Interviewer: The target is an archaeal Trm112 family protein: MCKLKYRLMDILACPMCRNFPLRLIVFSRDSRYSVKETMRCELYCSYHDGLIEQLKETNCKECYSFEITDGLLICQRCGRWYAIIDEIPIMLPDNFRDRKREREFVERWGDKIPPEILKTLSME

The starting design is a 75-residue minibinder: EDYLERILRKLRSLNPNSEIVELIASALERMPDLDEDLVDHIERILEKAAKSSKRQKYYILLLYFLASVKGFKFQ

In silico complex, binder last:
Amino acid sequence: MCKLKYRLMDILACPMCRNFPLRLIVFSRDSRYSVKETMRCELYCSYHDGLIEQLKETNCKECYSFEITDGLLICQRCGRWYAIIDEIPIMLPDNFRDRKREREFVERWGDKIPPEILKTLSME
Amino acid sequence: EDYLERILRKLRSLNPNSEIVELIASALERMPDLDEDLVDHIERILEKAAKSSKRQKYYILLLYFLASVKGFKFQ
Repeated sequence: MCKLKYRLMDILACPMCRNFPLRLIVFSRDSRYSVKETMRCELYCSYHDGLIEQLKETNCKECYSFEITDGLLICQRCGRWYAIIDEIPIMLPDNFRDRKREREFVERWGDKIPPEILKTLSME
Repeated sequence: EDYLERILRKLRSLNPNSEIVELIASALERMPDLDEDLVDHIERILEKAAKSSKRQKYYILLLYFLASVKGFKFQ
């Protein structure tokens, strides 16, 4: 069963403003005991939170041992945010956002969201 | 291994005459590169769609997920 890996953050940009990379905050992840072959990120390593050109070494074997189940993606250019729910990034444009689902997400994960970000997410 | 051909075959077999499926297929054909991690995630979404009574919801999520891939260009 395939799950969401940190490396996918090297692939994703904001669907509205195309800013890259997105800021990742992980709320929940699963650990795996065995790690298959890894692939190093091309531009941005979300596990070490840094550009590949500025990182001397990356622990991709450790990175691949985690699978993200729930989290938050934030575009630091436009301020939009995108939930990760049940291993799927909800990368929807504004007119397709599900307001009820987003409120439930913020209520469920609120204690793991930094206060400065939580105030922004709660503004409707 | 031809990831594109594999995904397209699976996608179209689920809903052969679906307008949103053909939009997803068009987006996949225009992806600059498909690697194992991206393909594994796409197939995960398709597996959820195949088992869901709300399959169209997963197709919408997939379409916009593909639109979020860096280097992807609409139209």

How does it sit?

Designer: Mainly on helices 3 and 4. Helix 3 forms salt bridges with target R7, D86 and E87, helix 4 covers hydrophobic residues including L12, I90 and L92, and the binder's loop residue K70 reaches target D10. These structures and every change in binding are computed, with no measurement to confirm them.

Interviewer: Binder D37 pairs with target R7 and hydrogen-bonds to target Y64. What does D37E do to the strength of the complex?

Designer: Nothing notable is predicted. Glutamate keeps both interactions and touches target K5, so either acid seems to fit. The starting design remains the template, the best so far.

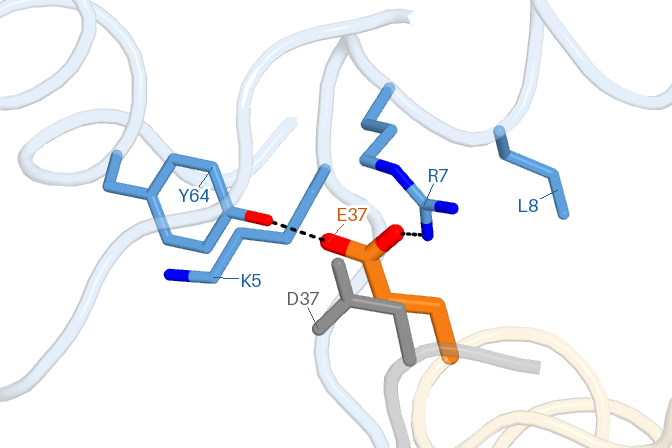
D37E, with the old side chain gray, the new one orange, and target K5, R7, L8 and Y64 blue. These views use one predicted model apiece and draw its polar contacts as dashes; the text follows the consensus of the predictions, so the two can differ.

Interviewer: Binder H41 rests against target L4 and L8. Should H41N be considered a gain-of-binding variant?

Designer: Yes, it gains predicted binding and becomes the template. Asparagine only grazes its neighbours, while binder R44 now reaches target I88 and binder I60 meets target F96. The smaller residue may let the helices settle better.

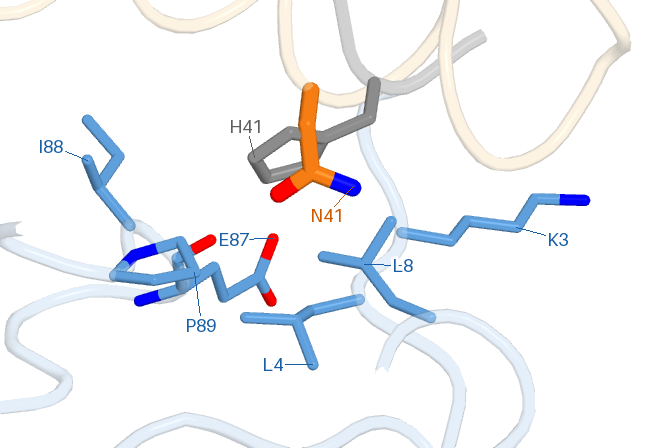
H41N near target K3, L4, L8 and E87.

Interviewer: Binder R44 touches target C2 and I88 and bonds to D86's side chain and backbone. Does R44H weaken or strengthen binding?

Designer: It strengthens modelled binding and is carried forward. Histidine gives up the salt bridge but keeps the backbone hydrogen bond and lies against target E87 and I88. A compact ring may matter more here than charge.

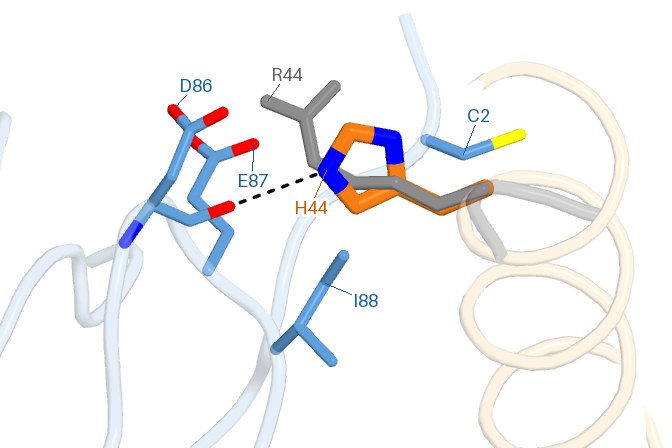
R44H near target C2, D86, E87 and I88.

Interviewer: Binder Y64 contacts target P93 and F96, S68 meets target A13 and M91, and V69 meets target I11 and R18. Is binding lost with Y64F/S68L/V69I?

Designer: Yes, predicted binding declines sharply. The binder shifts, F64 and L68 have no stable partners, and I69 only brushes the target. Leucine may crowd the close backbone approach at 68, but the substitutions cannot be separated.

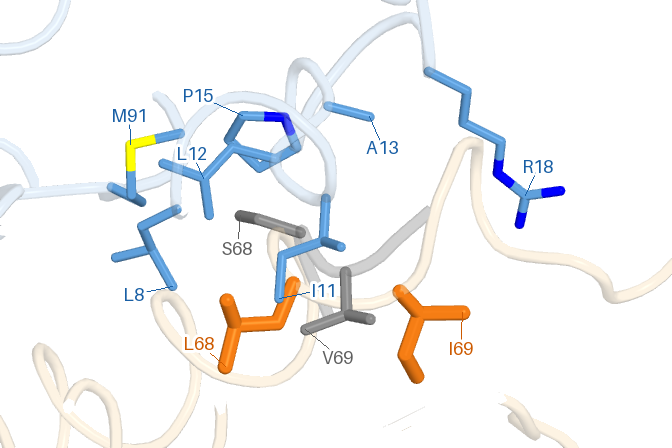
S68L/V69I near target I11, A13, R18 and M91.

Interviewer: Binder I45 leans on target I88. Does I45V leave affinity intact?

Designer: No, computed affinity drops steeply. Valine still touches I88, though binder F65 loses target P89 and K70 loses its salt bridge to target E42. Those changes hardly explain so large a fall.

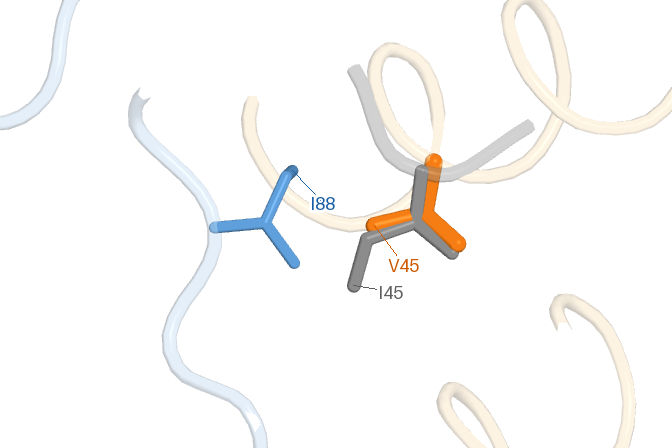
I45V beside target I88.

Interviewer: Binder K70 pairs with target D10 and E42, hydrogen-bonds to the D10 and I11 backbones, and lies along I11, F20 and L43. What does K70W do to the complex?

Designer: It weakens it greatly in the prediction, leaving no reliable binding pose. Tryptophan probably cannot replace a slender chain with a positive tip between two acids.

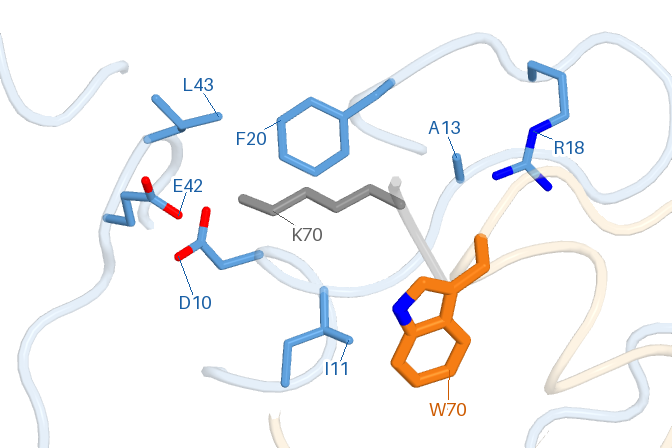
K70W laid onto the earlier pose, with target D10, I11, F20 and E42.

Interviewer: Binder L38 touches target I11, H44 holds target D86 to I88, and K70 pairs with those two acids. Is L38E/H44F/K70N a gain-of-binding variant?

Designer: No, it loses much of its predicted binding, and its placement is uncertain. An acid in a hydrophobic spot, the loss of histidine's hydrogen bond and the missing positive charge could each contribute.

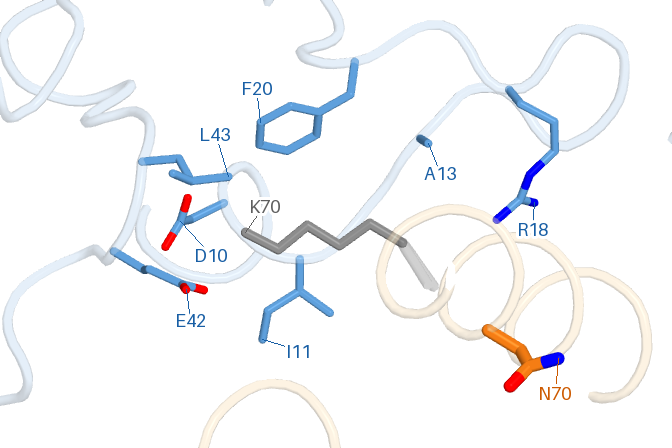
K70N laid onto the earlier pose, with target D10, I11, F20 and E42.

Interviewer: Binder D40 grazes target C2 and K3, Y64 covers target P93 and F96, and K70 holds target D10 and E42. Does D40N/Y64V/K70M weaken or strengthen binding?

Designer: It is expected to weaken it severely, and no dependable pose emerges. Methionine has roughly lysine's reach without its charge, and valine lacks tyrosine's ring. Either might matter, but this step isolates neither.

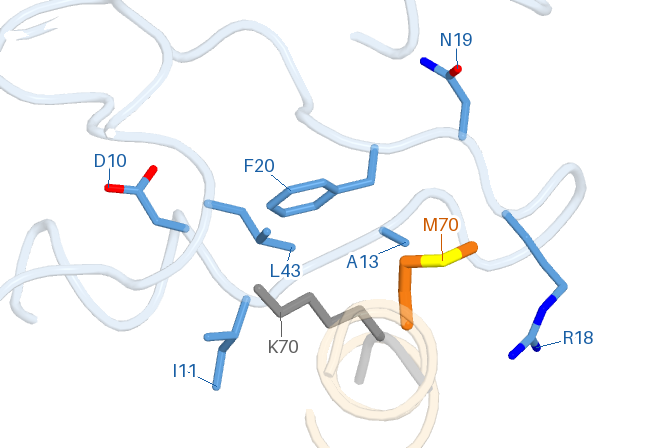
K70M near target D10, I11, F20 and L43.

Interviewer: Binder E43 has no steady partner, L61 sits on target I90 and L92, and F65 on target L8, L12 and P89. Is binding lost with E43V/L61F/F65D?

Designer: Yes, modelled binding falls a long way. The binder moves, putting F61 on target P93 and D65 on target P15, and the salt bridge from D37 to target R7 breaks. Charge in a hydrophobic patch is a plausible cause, though unproven.

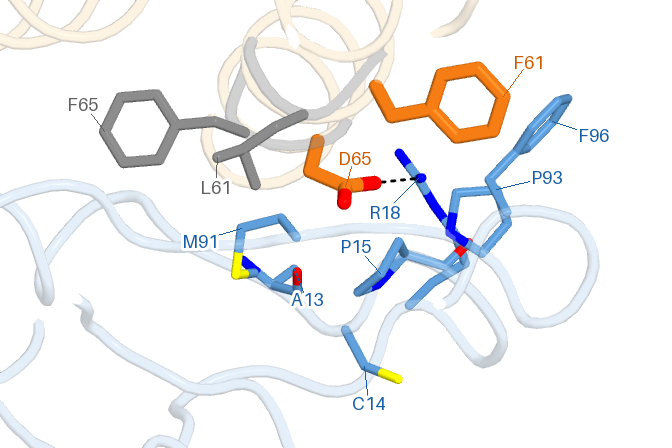
L61F/F65D, with the old binder laid onto the new pose, near target P15, M91 and P93.

Interviewer: Does F65I alone, at that same patch of target L8, L12 and P89, leave affinity intact?

Designer: Yes, predicted affinity is intact, and the template is unchanged. Isoleucine contacts target M91 instead, suggesting that a hydrophobic residue here need not be aromatic.

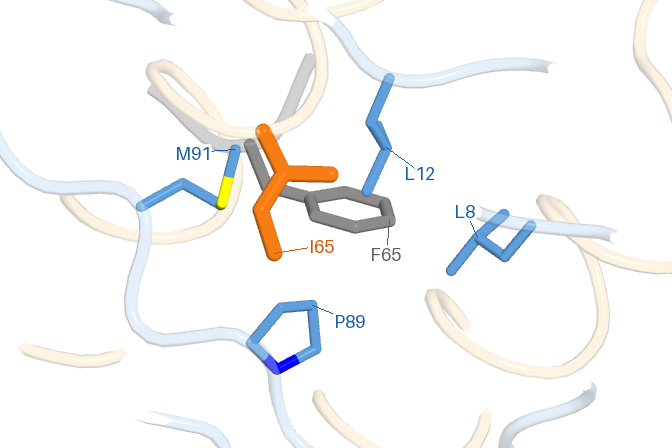
F65I near target L8, L12, P89 and M91.

Interviewer: Binder E36 has no steady contact, K57 just brushes target D98, and F65 occupies that patch. What does E36R/K57Y/F65L do to the strength of the complex?

Designer: It strengthens the modelled complex and becomes the template. R36 hydrogen-bonds to the backbone of target E37 and touches M39. Y57 lies against target R101 and hydrogen-bonds to it, while L65 keeps target L12 and P89. Tyrosine probably suits a neighbouring arginine better than lysine does, but the gain belongs to the set.

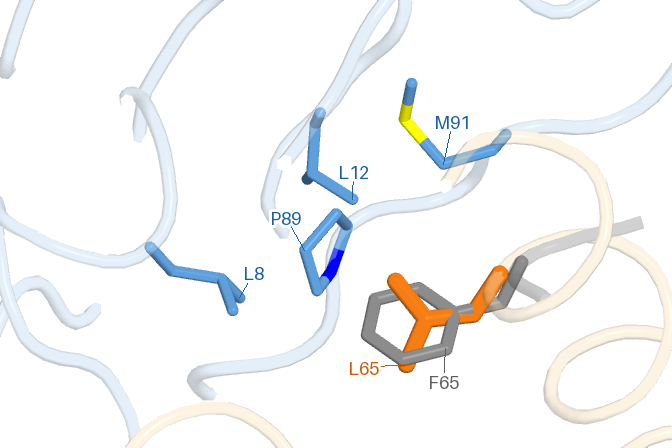
F65L near target L8, L12, P89 and M91.

Interviewer: Binder K70 now engages target D10, I11 and F20. Does K70R count as a gain of binding?

Designer: No, it is predicted to be neutral, so lysine stays. Arginine retains those contacts and adds target E42 and L43. Either long, positive side chain appears to serve.

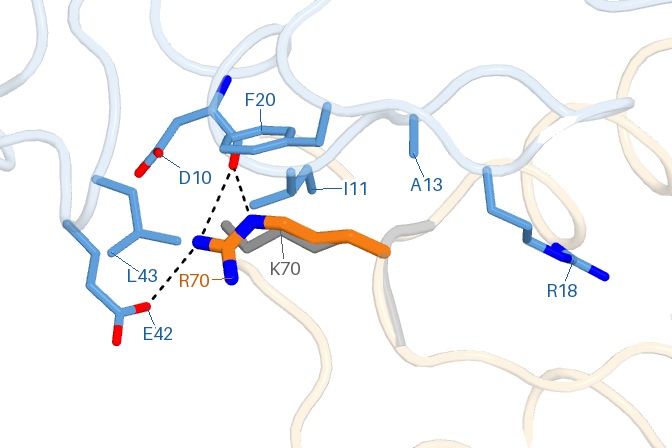
K70R near target D10, F20, E42 and L43.

Interviewer: Binder D37 pairs with target R7, N41 now hydrogen-bonds to the target's K3 and E87 backbones, and K70 pairs with target D10. Does D37F/N41S/K70Y weaken or strengthen binding?

Designer: It weakens computed binding. F37 touches target K5, R7, M39 and Y64, and Y70 touches target I11, A13, F20 and L43, but S41 scarcely reaches anything. The added packing apparently fails to repay the lost salt bridges and hydrogen bonds.

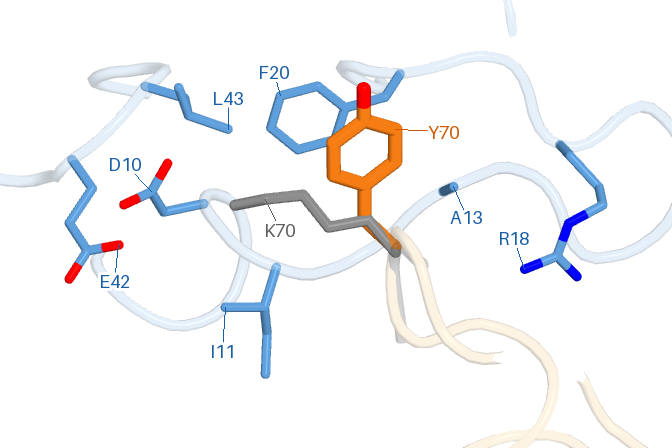
K70Y near target D10, I11, A13, F20 and L43.

Interviewer: Binder I45 still rests on target I88. Is binding lost with I45V on this template?

Designer: No, this time predicted binding is preserved, though isoleucine stays. Valine keeps I88, and binder I60 regains target F96. The contrast with the earlier step suggests that a substitution's cost depends on the surrounding sequence.

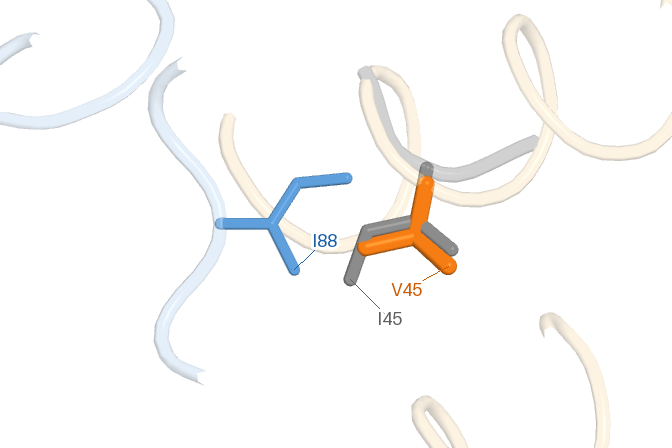
I45V beside target I88.

Interviewer: Binder S13, in helix 1, has no steady target contact. Does S13K leave affinity intact?

Designer: Yes, computed affinity holds. Lysine finds no partner either, presumably because it lies away from the interface. It is not carried forward.

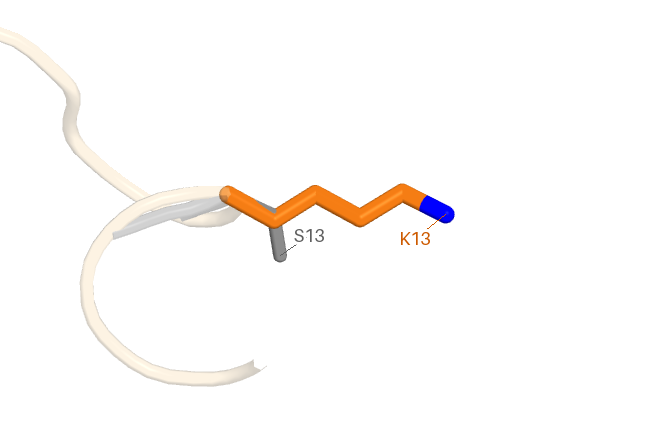
S13K, with no target residue close enough to draw.

Interviewer: Binder Q56, in helix 4, also lacks a partner. What does Q56D do to the complex?

Designer: Nothing notable in the prediction, so glutamine stays. Binder Y64 slips off target L92, but aspartate makes no lasting contact, which probably explains the tolerance.

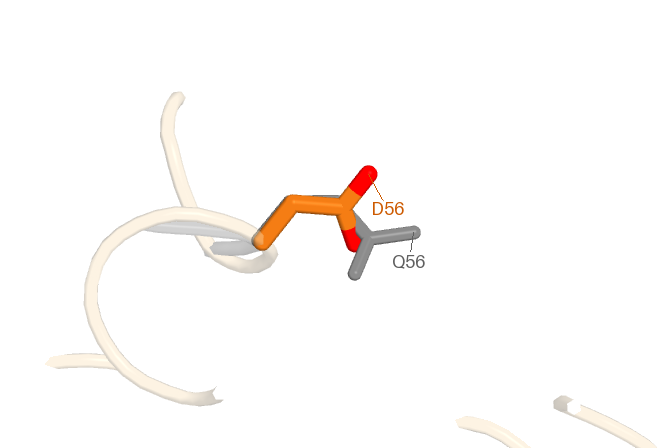
Q56D, with no target residue near enough to show.

Interviewer: Binder D40 now pairs with target K36, I45 touches target I88, and Y64 covers target L92, P93 and F96. Should D40E/I45F/Y64R be considered a gain-of-binding variant?

Designer: No, it loses predicted binding. E40 has no stable partner, F45 touches target I88 and P89, and R64 trades target L92 and F96 for M91. Binder N41 and H44 lose their hydrogen bonds to the target backbone, perhaps because the bulkier F45 nudges helix 3, though any of the substitutions could be responsible.

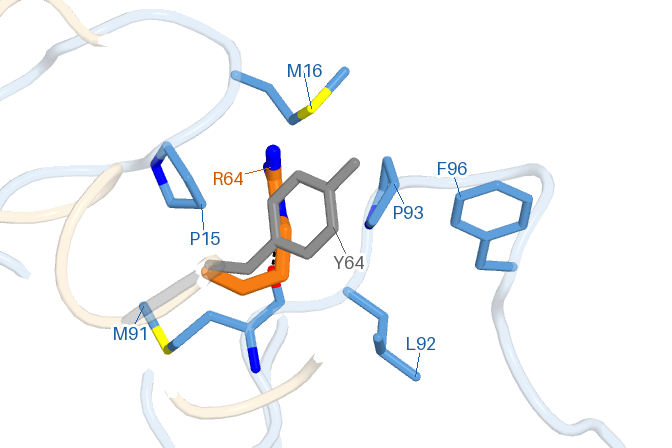
Y64R near target M91, L92, P93 and F96.

Interviewer: Binder L61 lies on target I90 and L92. Does L61F alone weaken or strengthen binding?

Designer: Neither; modelled binding is steady, and leucine stays. Phenylalanine adds target I88, while binder Y57 loses its hydrogen bond to target R101. This tolerance points toward F65D in the earlier E43V/L61F/F65D loss, although the template differs.

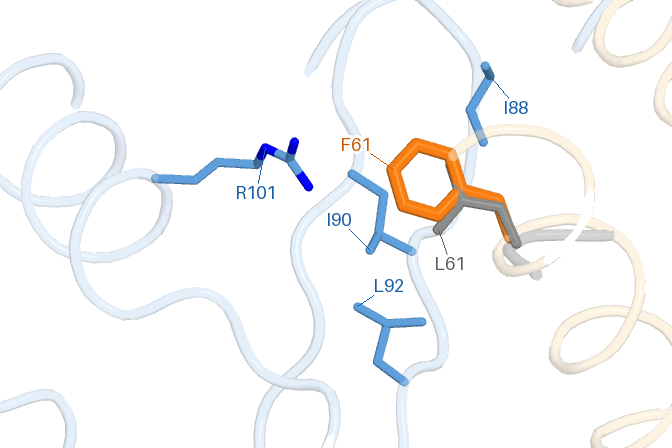
L61F near target I88, I90, L92 and R101.

Interviewer: Which design comes out best overall?

Designer: The one carrying E36R/H41N/R44H/K57Y/F65L, predicted to bind far better than the start, with a confidently modelled interface: EDYLERILRKLRSLNPNSEIVELIASALERMPDLDRDLVDNIEHILEKAAKSSKRQYYYILLLYLLASVKGFKFQ

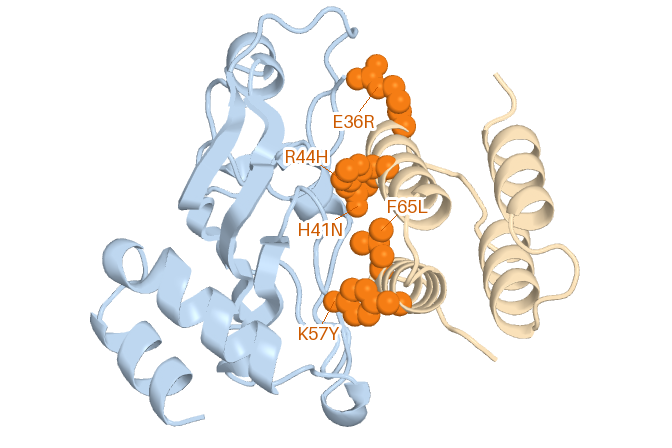
The whole final complex, with the target pale blue, the binder pale orange and the substituted side chains as orange spheres.

Interviewer: What does this target want from a binder?

Designer: The predictions favor a hydrophobic centre with polar anchors around it. On helix 4, that means leucine or phenylalanine at 61 against target I90 and L92, tyrosine at 64 over target P93 and F96, and a nonpolar residue at 65. In the following loop, they favor lysine or arginine at 70, facing target D10.

On helix 3, they favor an acid at 37 for target R7, and asparagine at 41 and histidine at 44, compact residues that hydrogen-bond to the target backbone. Isoleucine is the safer choice at 45. Binder R36 and Y57 extend the edges, though their benefit is seen only together with L65.

The predictions discourage removing the positive charge at 70. With less certainty, since these substitutions come only in groups, they also discourage acids at 38 or 65, bulk at 68, and replacing the binder's Y64.